Biochemist: The target is Drosophila casein kinase II subunit beta: MDIGDGSWISWYVGQPTHEFLCRVPHDYVRDRFNLTGLDDLVQNFDDTLEALLEPEFDAAFVPEAVEQLYGLIHARYIITYHGVLNMSVKYQRGDFGMCPRIHCNGQFVLPVGLTDHMGESHVKIYCARCRDIYQPHTRCALLDGAMFGCSFPHMFFMQLPQLLPQPPVESYIPRLYGFKLHSKALMPKQEEKSTPEAAAAAAAAAAASKEHKENIPHNY

The starting minibinder is: SLQFAYWFLNRAYYFAKEKGNEELEEKLIKEFKKVKNPEDFLETVEIVKEDFKELGLSFEEFLESIS

The predicted pose of the binder on its target:
Amino acid sequence: MDIGDGSWISWYVGQPTHEFLCRVPHDYVRDRFNLTGLDDLVQNFDDTLEALLEPEFDAAFVPEAVEQLYGLIHARYIITYHGVLNMSVKYQRGDFGMCPRIHCNGQFVLPVGLTDHMGESHVKIYCARCRDIYQPHTRCALLDGAMFGCSFPHMFFMQLPQLLPQPPVESYIPRLYGFKLHSKALMPKQEEKSTPEAAAAAAAAAAASKEHKENIPHNY
Amino acid sequence: SLQFAYWFLNRAYYFAKEKGNEELEEKLIKEFKKVKNPEDFLETVEIVKEDFKELGLSFEEFLESIS
């Protein structure tokens, strides 16, 4: 009998169908900076937030808006310093499952969304070894992908590069059905998927280095 | 993506709290409210850089703390 601390969050993330989710600390949720802009996305925001933080919630009724709000908060939390560390514990335990590619030898995966918008698609899994996205086959497969966001795996490894796996020893050779070898073999989709988010992080660093390159005190 | 903008602003907010600079905290909340699209990210970075300069804080020190 898992009662947790009686909070909605502890109950919600304790369900087997929600094992991909981490527990967002109540202190994070109570800091209104972290909620900025979410009031435009969630109906009855103040009442929903109150229900989310209720210390002894009534399980008889759980509004859909509470799950939506938690998912949006979760997507923000997991890319923070502490959130990435909490997700790293789950990642290293294998909580998100393993890559379905045989040549990835059971490489642990990360959850990822196809978009950042709630209600558009379910969560997928990303394998950093083969650098591709797959359909999860776990009880968590019906979670909204926006609870994780489309940038999470790249931001995870950007902050924890020591966890990045080596490429597979062997790759599947695309000679199985030759009709795709001419045009599609010239479009390595894996490389296209991994660049934009790293470029955005590098753009933040590059914007900082603009001042460094100028090295001129004041341009008004 | 919006997650990159939120990441950047969250790290700057944490830096401001560690420095005890409440004025920077308030400016960061204001910038956070303005972010609506992924393309706003670079403009957000430039605005935050100017906020650091206005308040006499080292943007370079901040960037080293997050690299």

Structural biologist: All structures and outcomes here are computed predictions, not measurements.

Biochemist: How does the binder fare with N to Y at position 10, R to M at 11, and E to K at 39 and 43?

Structural biologist: The calculation strongly disfavors it. Binder N10 and R11 originally graze the target, and neither glutamate makes lasting contact. The candidate has no reliable pose, so I cannot single out a cause.

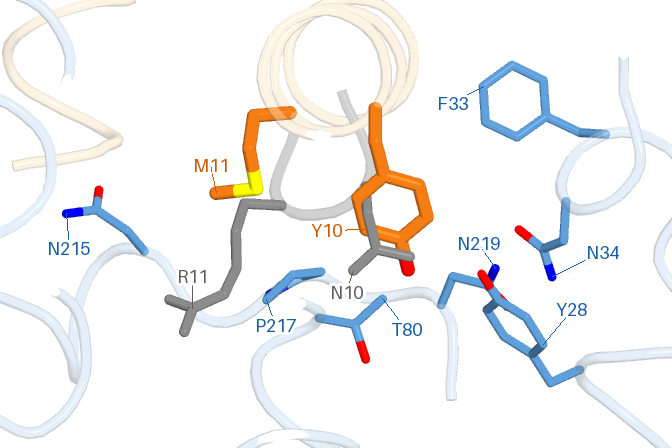
Mutations at 10 and 11 near target Y28, F33 and T80, with old side chains gray, new ones orange and target residues blue. Each close-up shows one of several predicted models, with close polar atoms joined by dashes; the description keeps to bonds found in a majority of the models.

Biochemist: What about E to R at position 46, K to M at 49 and K to Y at 53?

Structural biologist: Essentially a tie, so the start remains the incumbent. These third-helix positions stay off the interface, although the pose shifts and binder Y6 gains contacts.

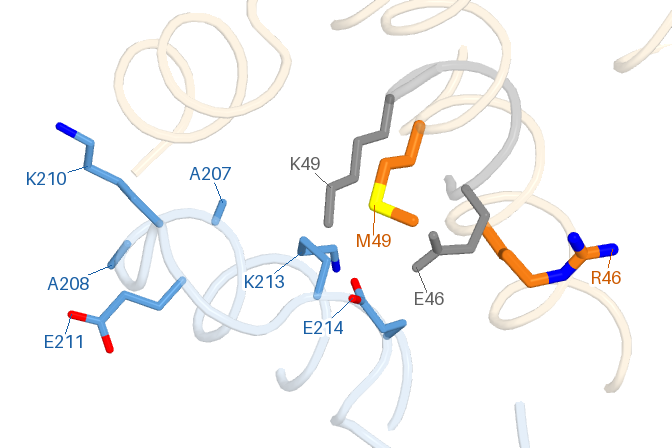
Mutations at 46 and 49 near target K210, E211 and E214.

Biochemist: And Y to E at position 14?

Structural biologist: That is favored and becomes the incumbent. Neither side chain steadily touches the target from this first-helix position, but binder Y6 gains hydrogen bonds to target Y28 and N34 and packing against I79. The previous candidate gains those too without benefit, so they don't fully explain it.

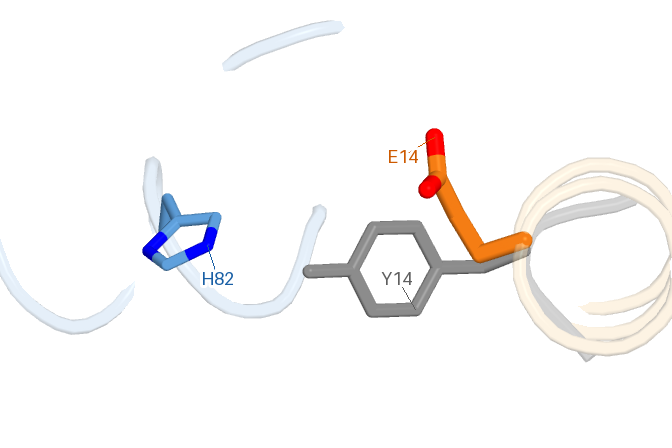
Y to E at position 14 near target H82.

Biochemist: Keeping E14, what does K to Q at position 53 do?

Structural biologist: It makes little difference. Charged or neutral, this side chain has no lasting partner on the target.

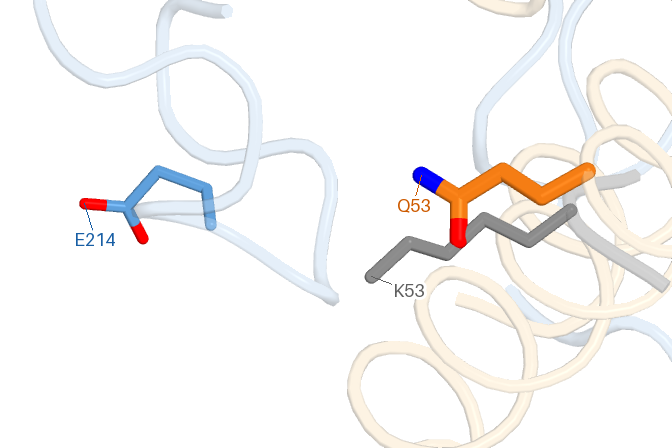
K to Q at position 53 near target E214.

Biochemist: R to N at position 11?

Structural biologist: The calculation is indifferent. A glancing contact with target Q159 disappears. Binder K36 gains a salt bridge to target D40 while binder Y13 loses its hydrogen bond to target D31, perhaps an even trade.

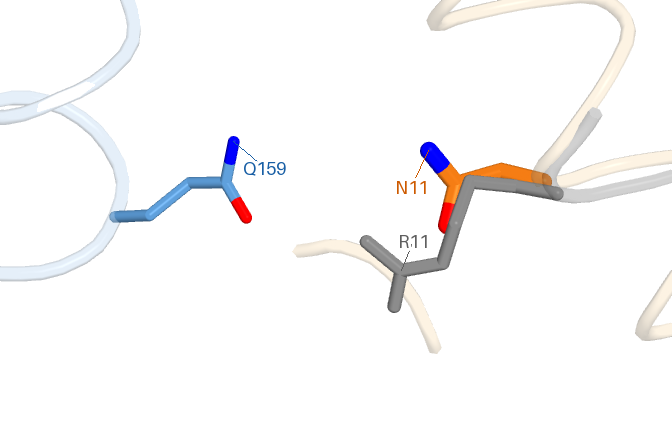
R to N at position 11 near target Q159.

Biochemist: N to S at position 10, Y to E at 13 and E to K at 60?

Structural biologist: Heavily disfavored. Binder E13 still meets target F33 but loses tyrosine's hydrogen bond to target D31, whose negative charge may repel it. S10 only grazes that phenylalanine, and K60 stays off the interface. No mutation is isolated here.

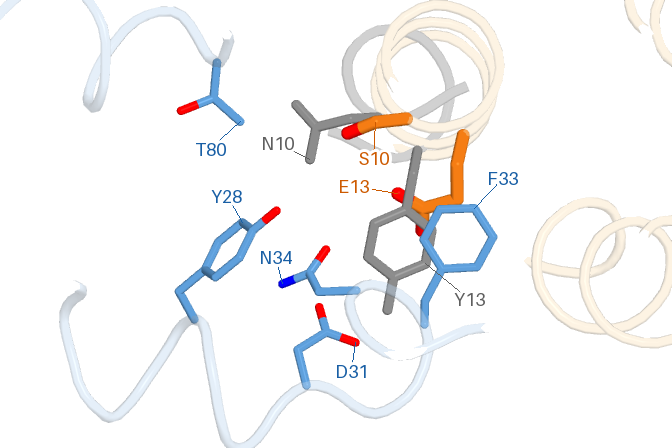
Mutations at 10 and 13 near target D31 and F33.

Biochemist: What about N to Y at position 10 alone?

Structural biologist: It comes out level with the incumbent. The ring rests against target Y28, F33 and T80, which asparagine only brushes, but binder F4, Y6 and L9 lose some packing, possibly cancelling the gain.

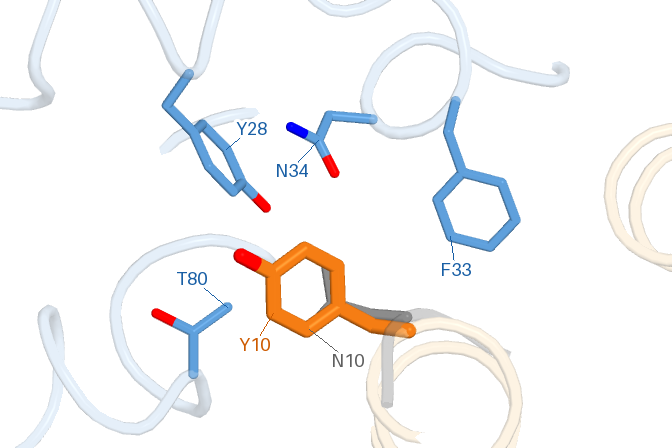
N to Y at position 10 near target Y28, F33 and T80.

Biochemist: F to K at position 32, in the second helix?

Structural biologist: This is strongly disfavored. The binder's ring lies against target F33, T36 and R76. Lysine adds a hydrogen bond to the F33 backbone but brings positive charge beside R76, a likely penalty. Binder Y6 also loses its hydrogen bonds.

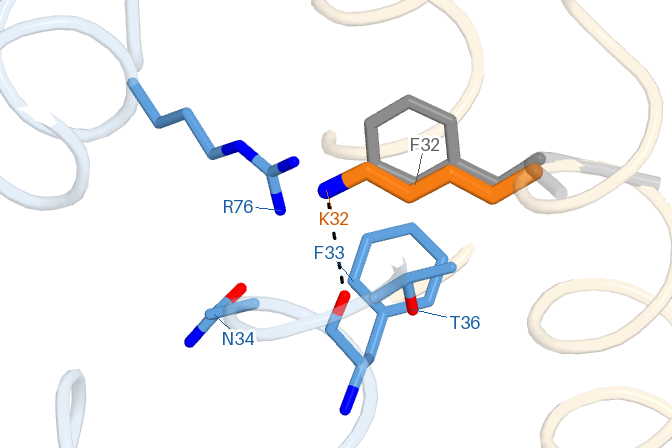
F to K at position 32 near target F33, T36 and R76, with the old binder laid onto the new pose.

Biochemist: And F to I at position 32?

Structural biologist: Disfavored, though less severely. Isoleucine keeps target F33 and T36 but loses R76. An aromatic face probably suits that arginine better than a branched aliphatic group does.

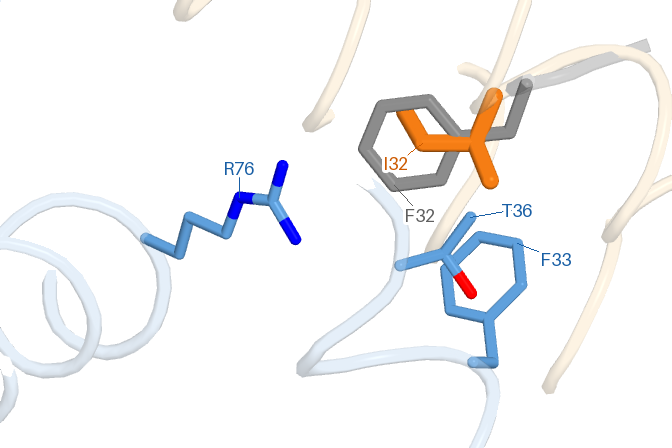
F to I at position 32 near target F33, T36 and R76.

Biochemist: L to Y at position 2?

Structural biologist: No appreciable change. Both side chains merely skim target D116, so the larger ring seems to add nothing.

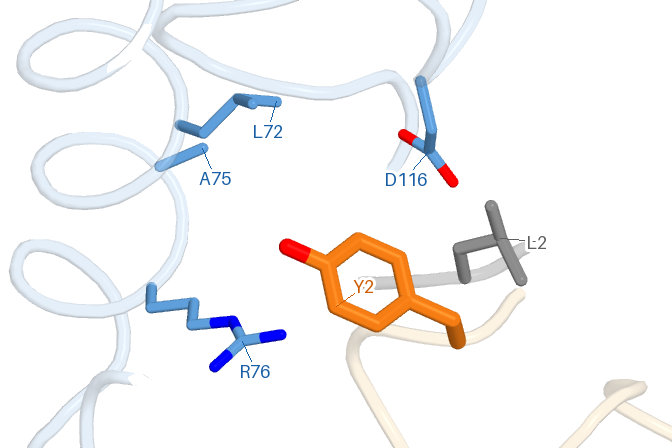
L to Y at position 2 near target R76 and D116.

Biochemist: L to H at position 2, F to I at 32 and L to F at 42?

Structural biologist: The calculation disfavors the combination. Binder H2 still skims target D116, and F42 has no steady target partner. Binder I32 again loses target R76, which could suffice, given its result alone.

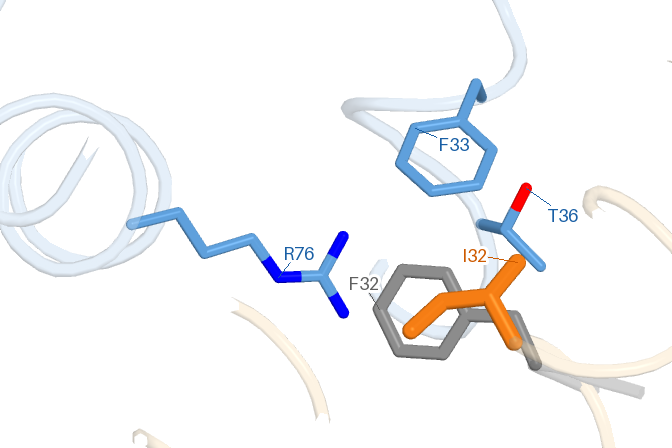
The mutation at 32 beside target F33, T36 and R76.

Biochemist: Y to N at position 6?

Structural biologist: That mutation is disfavored. This first-helix tyrosine hydrogen-bonds to target Y28 and N34 while nestling among F33, R76, I79 and T80. Asparagine is polar but apparently too short, keeping only faint contact with R76 and I79.

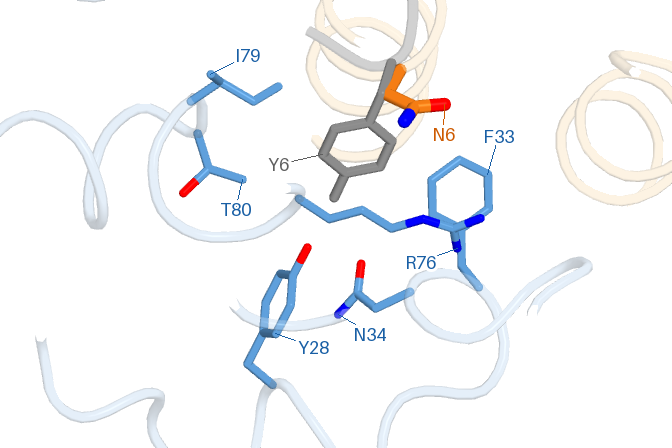
Y to N at position 6 near target Y28, N34, R76 and I79.

Biochemist: L to F at position 9, N to L at 10 and P to L at 38?

Structural biologist: Favored by the calculation, so all three carry forward. Binder L10 settles against target F33 and T80, plausibly burying more nonpolar surface than asparagine. F9 touches target F33 more lightly than leucine does, and L38 makes no steady contact. Binder K36 also pairs with target D40. Similar gains appear in neutral candidates, so the credit remains uncertain.

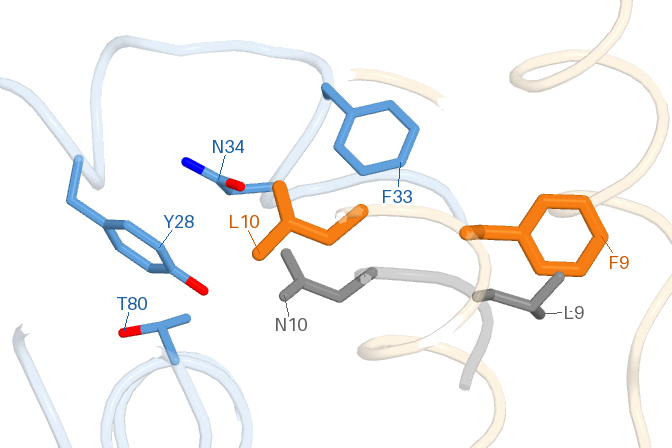
Mutations at 9 and 10 near target F33 and T80.

Biochemist: Y to M at position 13, I to S at 29, F to H at 32 and L to Y at 63?

Structural biologist: Against the new incumbent, this is disfavored. Binder M13 keeps touching target F33, but the small, polar S29 lets go of it. Binder H32 picks up F33 and loses target R76, while position 63 stays off the interface. The lost packing may be responsible.

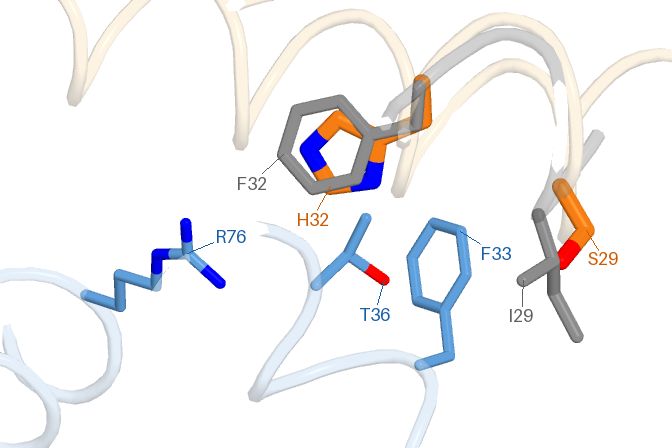
Mutations at 29 and 32 near target F33, T36 and R76.

Biochemist: Q to R at position 3, F to Q at 4, Y to K at 6 and K to Y at 33?

Structural biologist: Sharply disfavored, with no dependable pose. In the incumbent, Q3 hydrogen-bonds to the target backbone at A75, F148, S151 and F152. Binder F4 meets target M155, and binder K33 meets target T36. Replacing these along with Y6 probably removes too much polar and nonpolar anchoring at once.

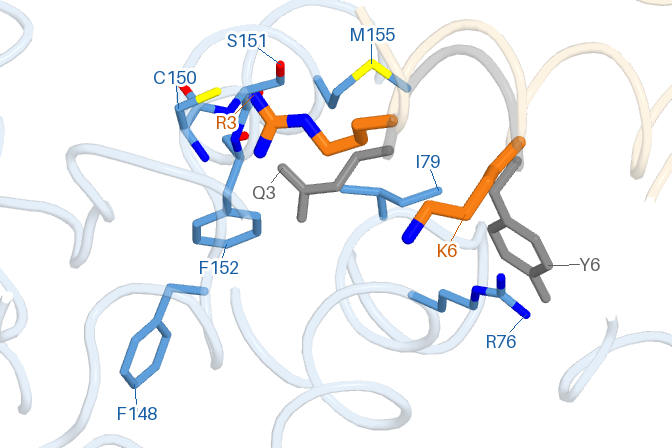
Mutations at 3 and 6 near target R76, I79 and S151, with the candidate laid onto the earlier pose.

Biochemist: A to M at position 12, K to L at 27, E to K at 50 and S to D at 58?

Structural biologist: The calculation favors this set, making it the incumbent. None of these positions steadily contacts the target before or after. Elsewhere, binder I29 gains packing against target R32, and binder K33 a salt bridge to target D40. The effect may be indirect, through how the helices sit together.

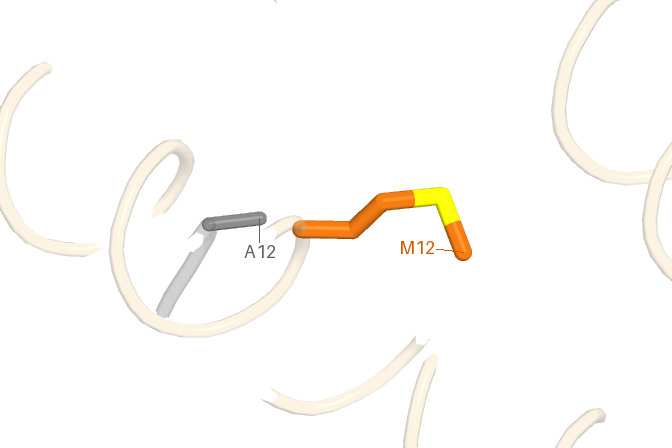
A to M at position 12, with no target residue close enough to draw.

Biochemist: F to K at position 9, I to L at 29, L to R at 63 and I to Q at 66?

Structural biologist: It is disfavored by a wide margin and cannot be placed reliably. The incumbent's F9 and I29 both lean on target F33. Disturbing that patch could hurt, as could making fourth-helix positions 63 and 66 polar, but these effects cannot be separated.

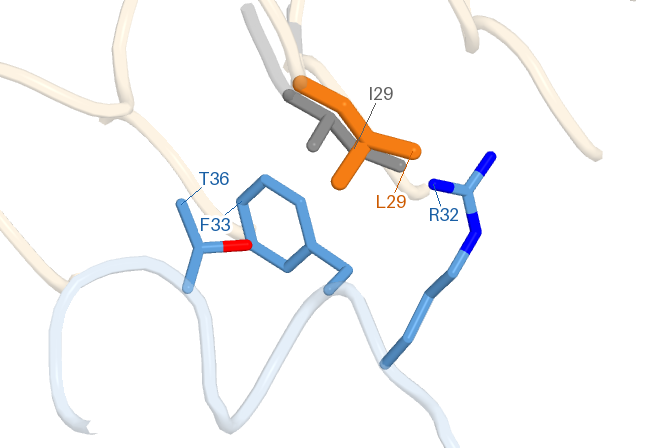
I to L at position 29 near target R32, F33 and T36, with the candidate laid onto the earlier pose.

Biochemist: L to K at position 63?

Structural biologist: Neither favored nor disfavored. Both residues lack steady target contact, and positive charge here seems tolerable by itself.

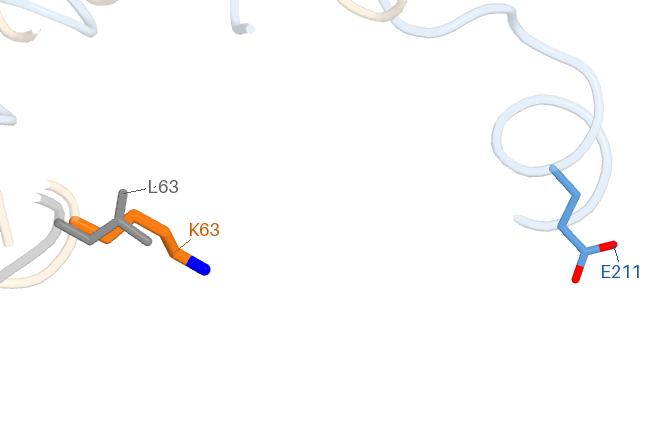
L to K at position 63 near target E211.

Biochemist: Which design leads overall?

Structural biologist: The one carrying F9, L10, M12, E14, L27, L38, K50 and D58, which the calculation strongly favors over the start: SLQFAYWFFLRMYEFAKEKGNEELEELLIKEFKKVKNLEDFLETVEIVKKDFKELGLDFEEFLESIS

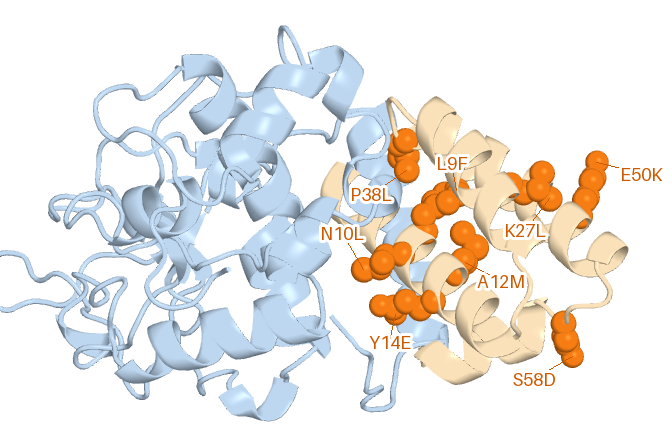
The final complex, with the target pale blue, the binder pale orange and side chains that differ from the start as orange spheres.

Biochemist: So what does this target want from a binder?

Structural biologist: The predictions favor a first helix with glutamine at 3 to hydrogen-bond to the target backbone, tyrosine at 6 to reach target Y28 and N34, and aromatics at 4 and 7 against the nonpolar patch around target M155. Hydrophobic or aromatic residues at 9, 10, 13 and 29 surround target F33, and phenylalanine is preferred at 32, beside target T36 and R76. In the leading model, binder E26 pairs with target R32, binder K33 with target D39 and D40, and binder K36 with D40.

Single mutations support Y6 and F32 most directly; the rest is inferred from contacts and combined changes. The predictions argue against shortening residue 6 or replacing the ring at 32, especially with a positive charge. More tentatively, they discourage an acid at 13 near target D31, and polar replacements in the cluster around target F33.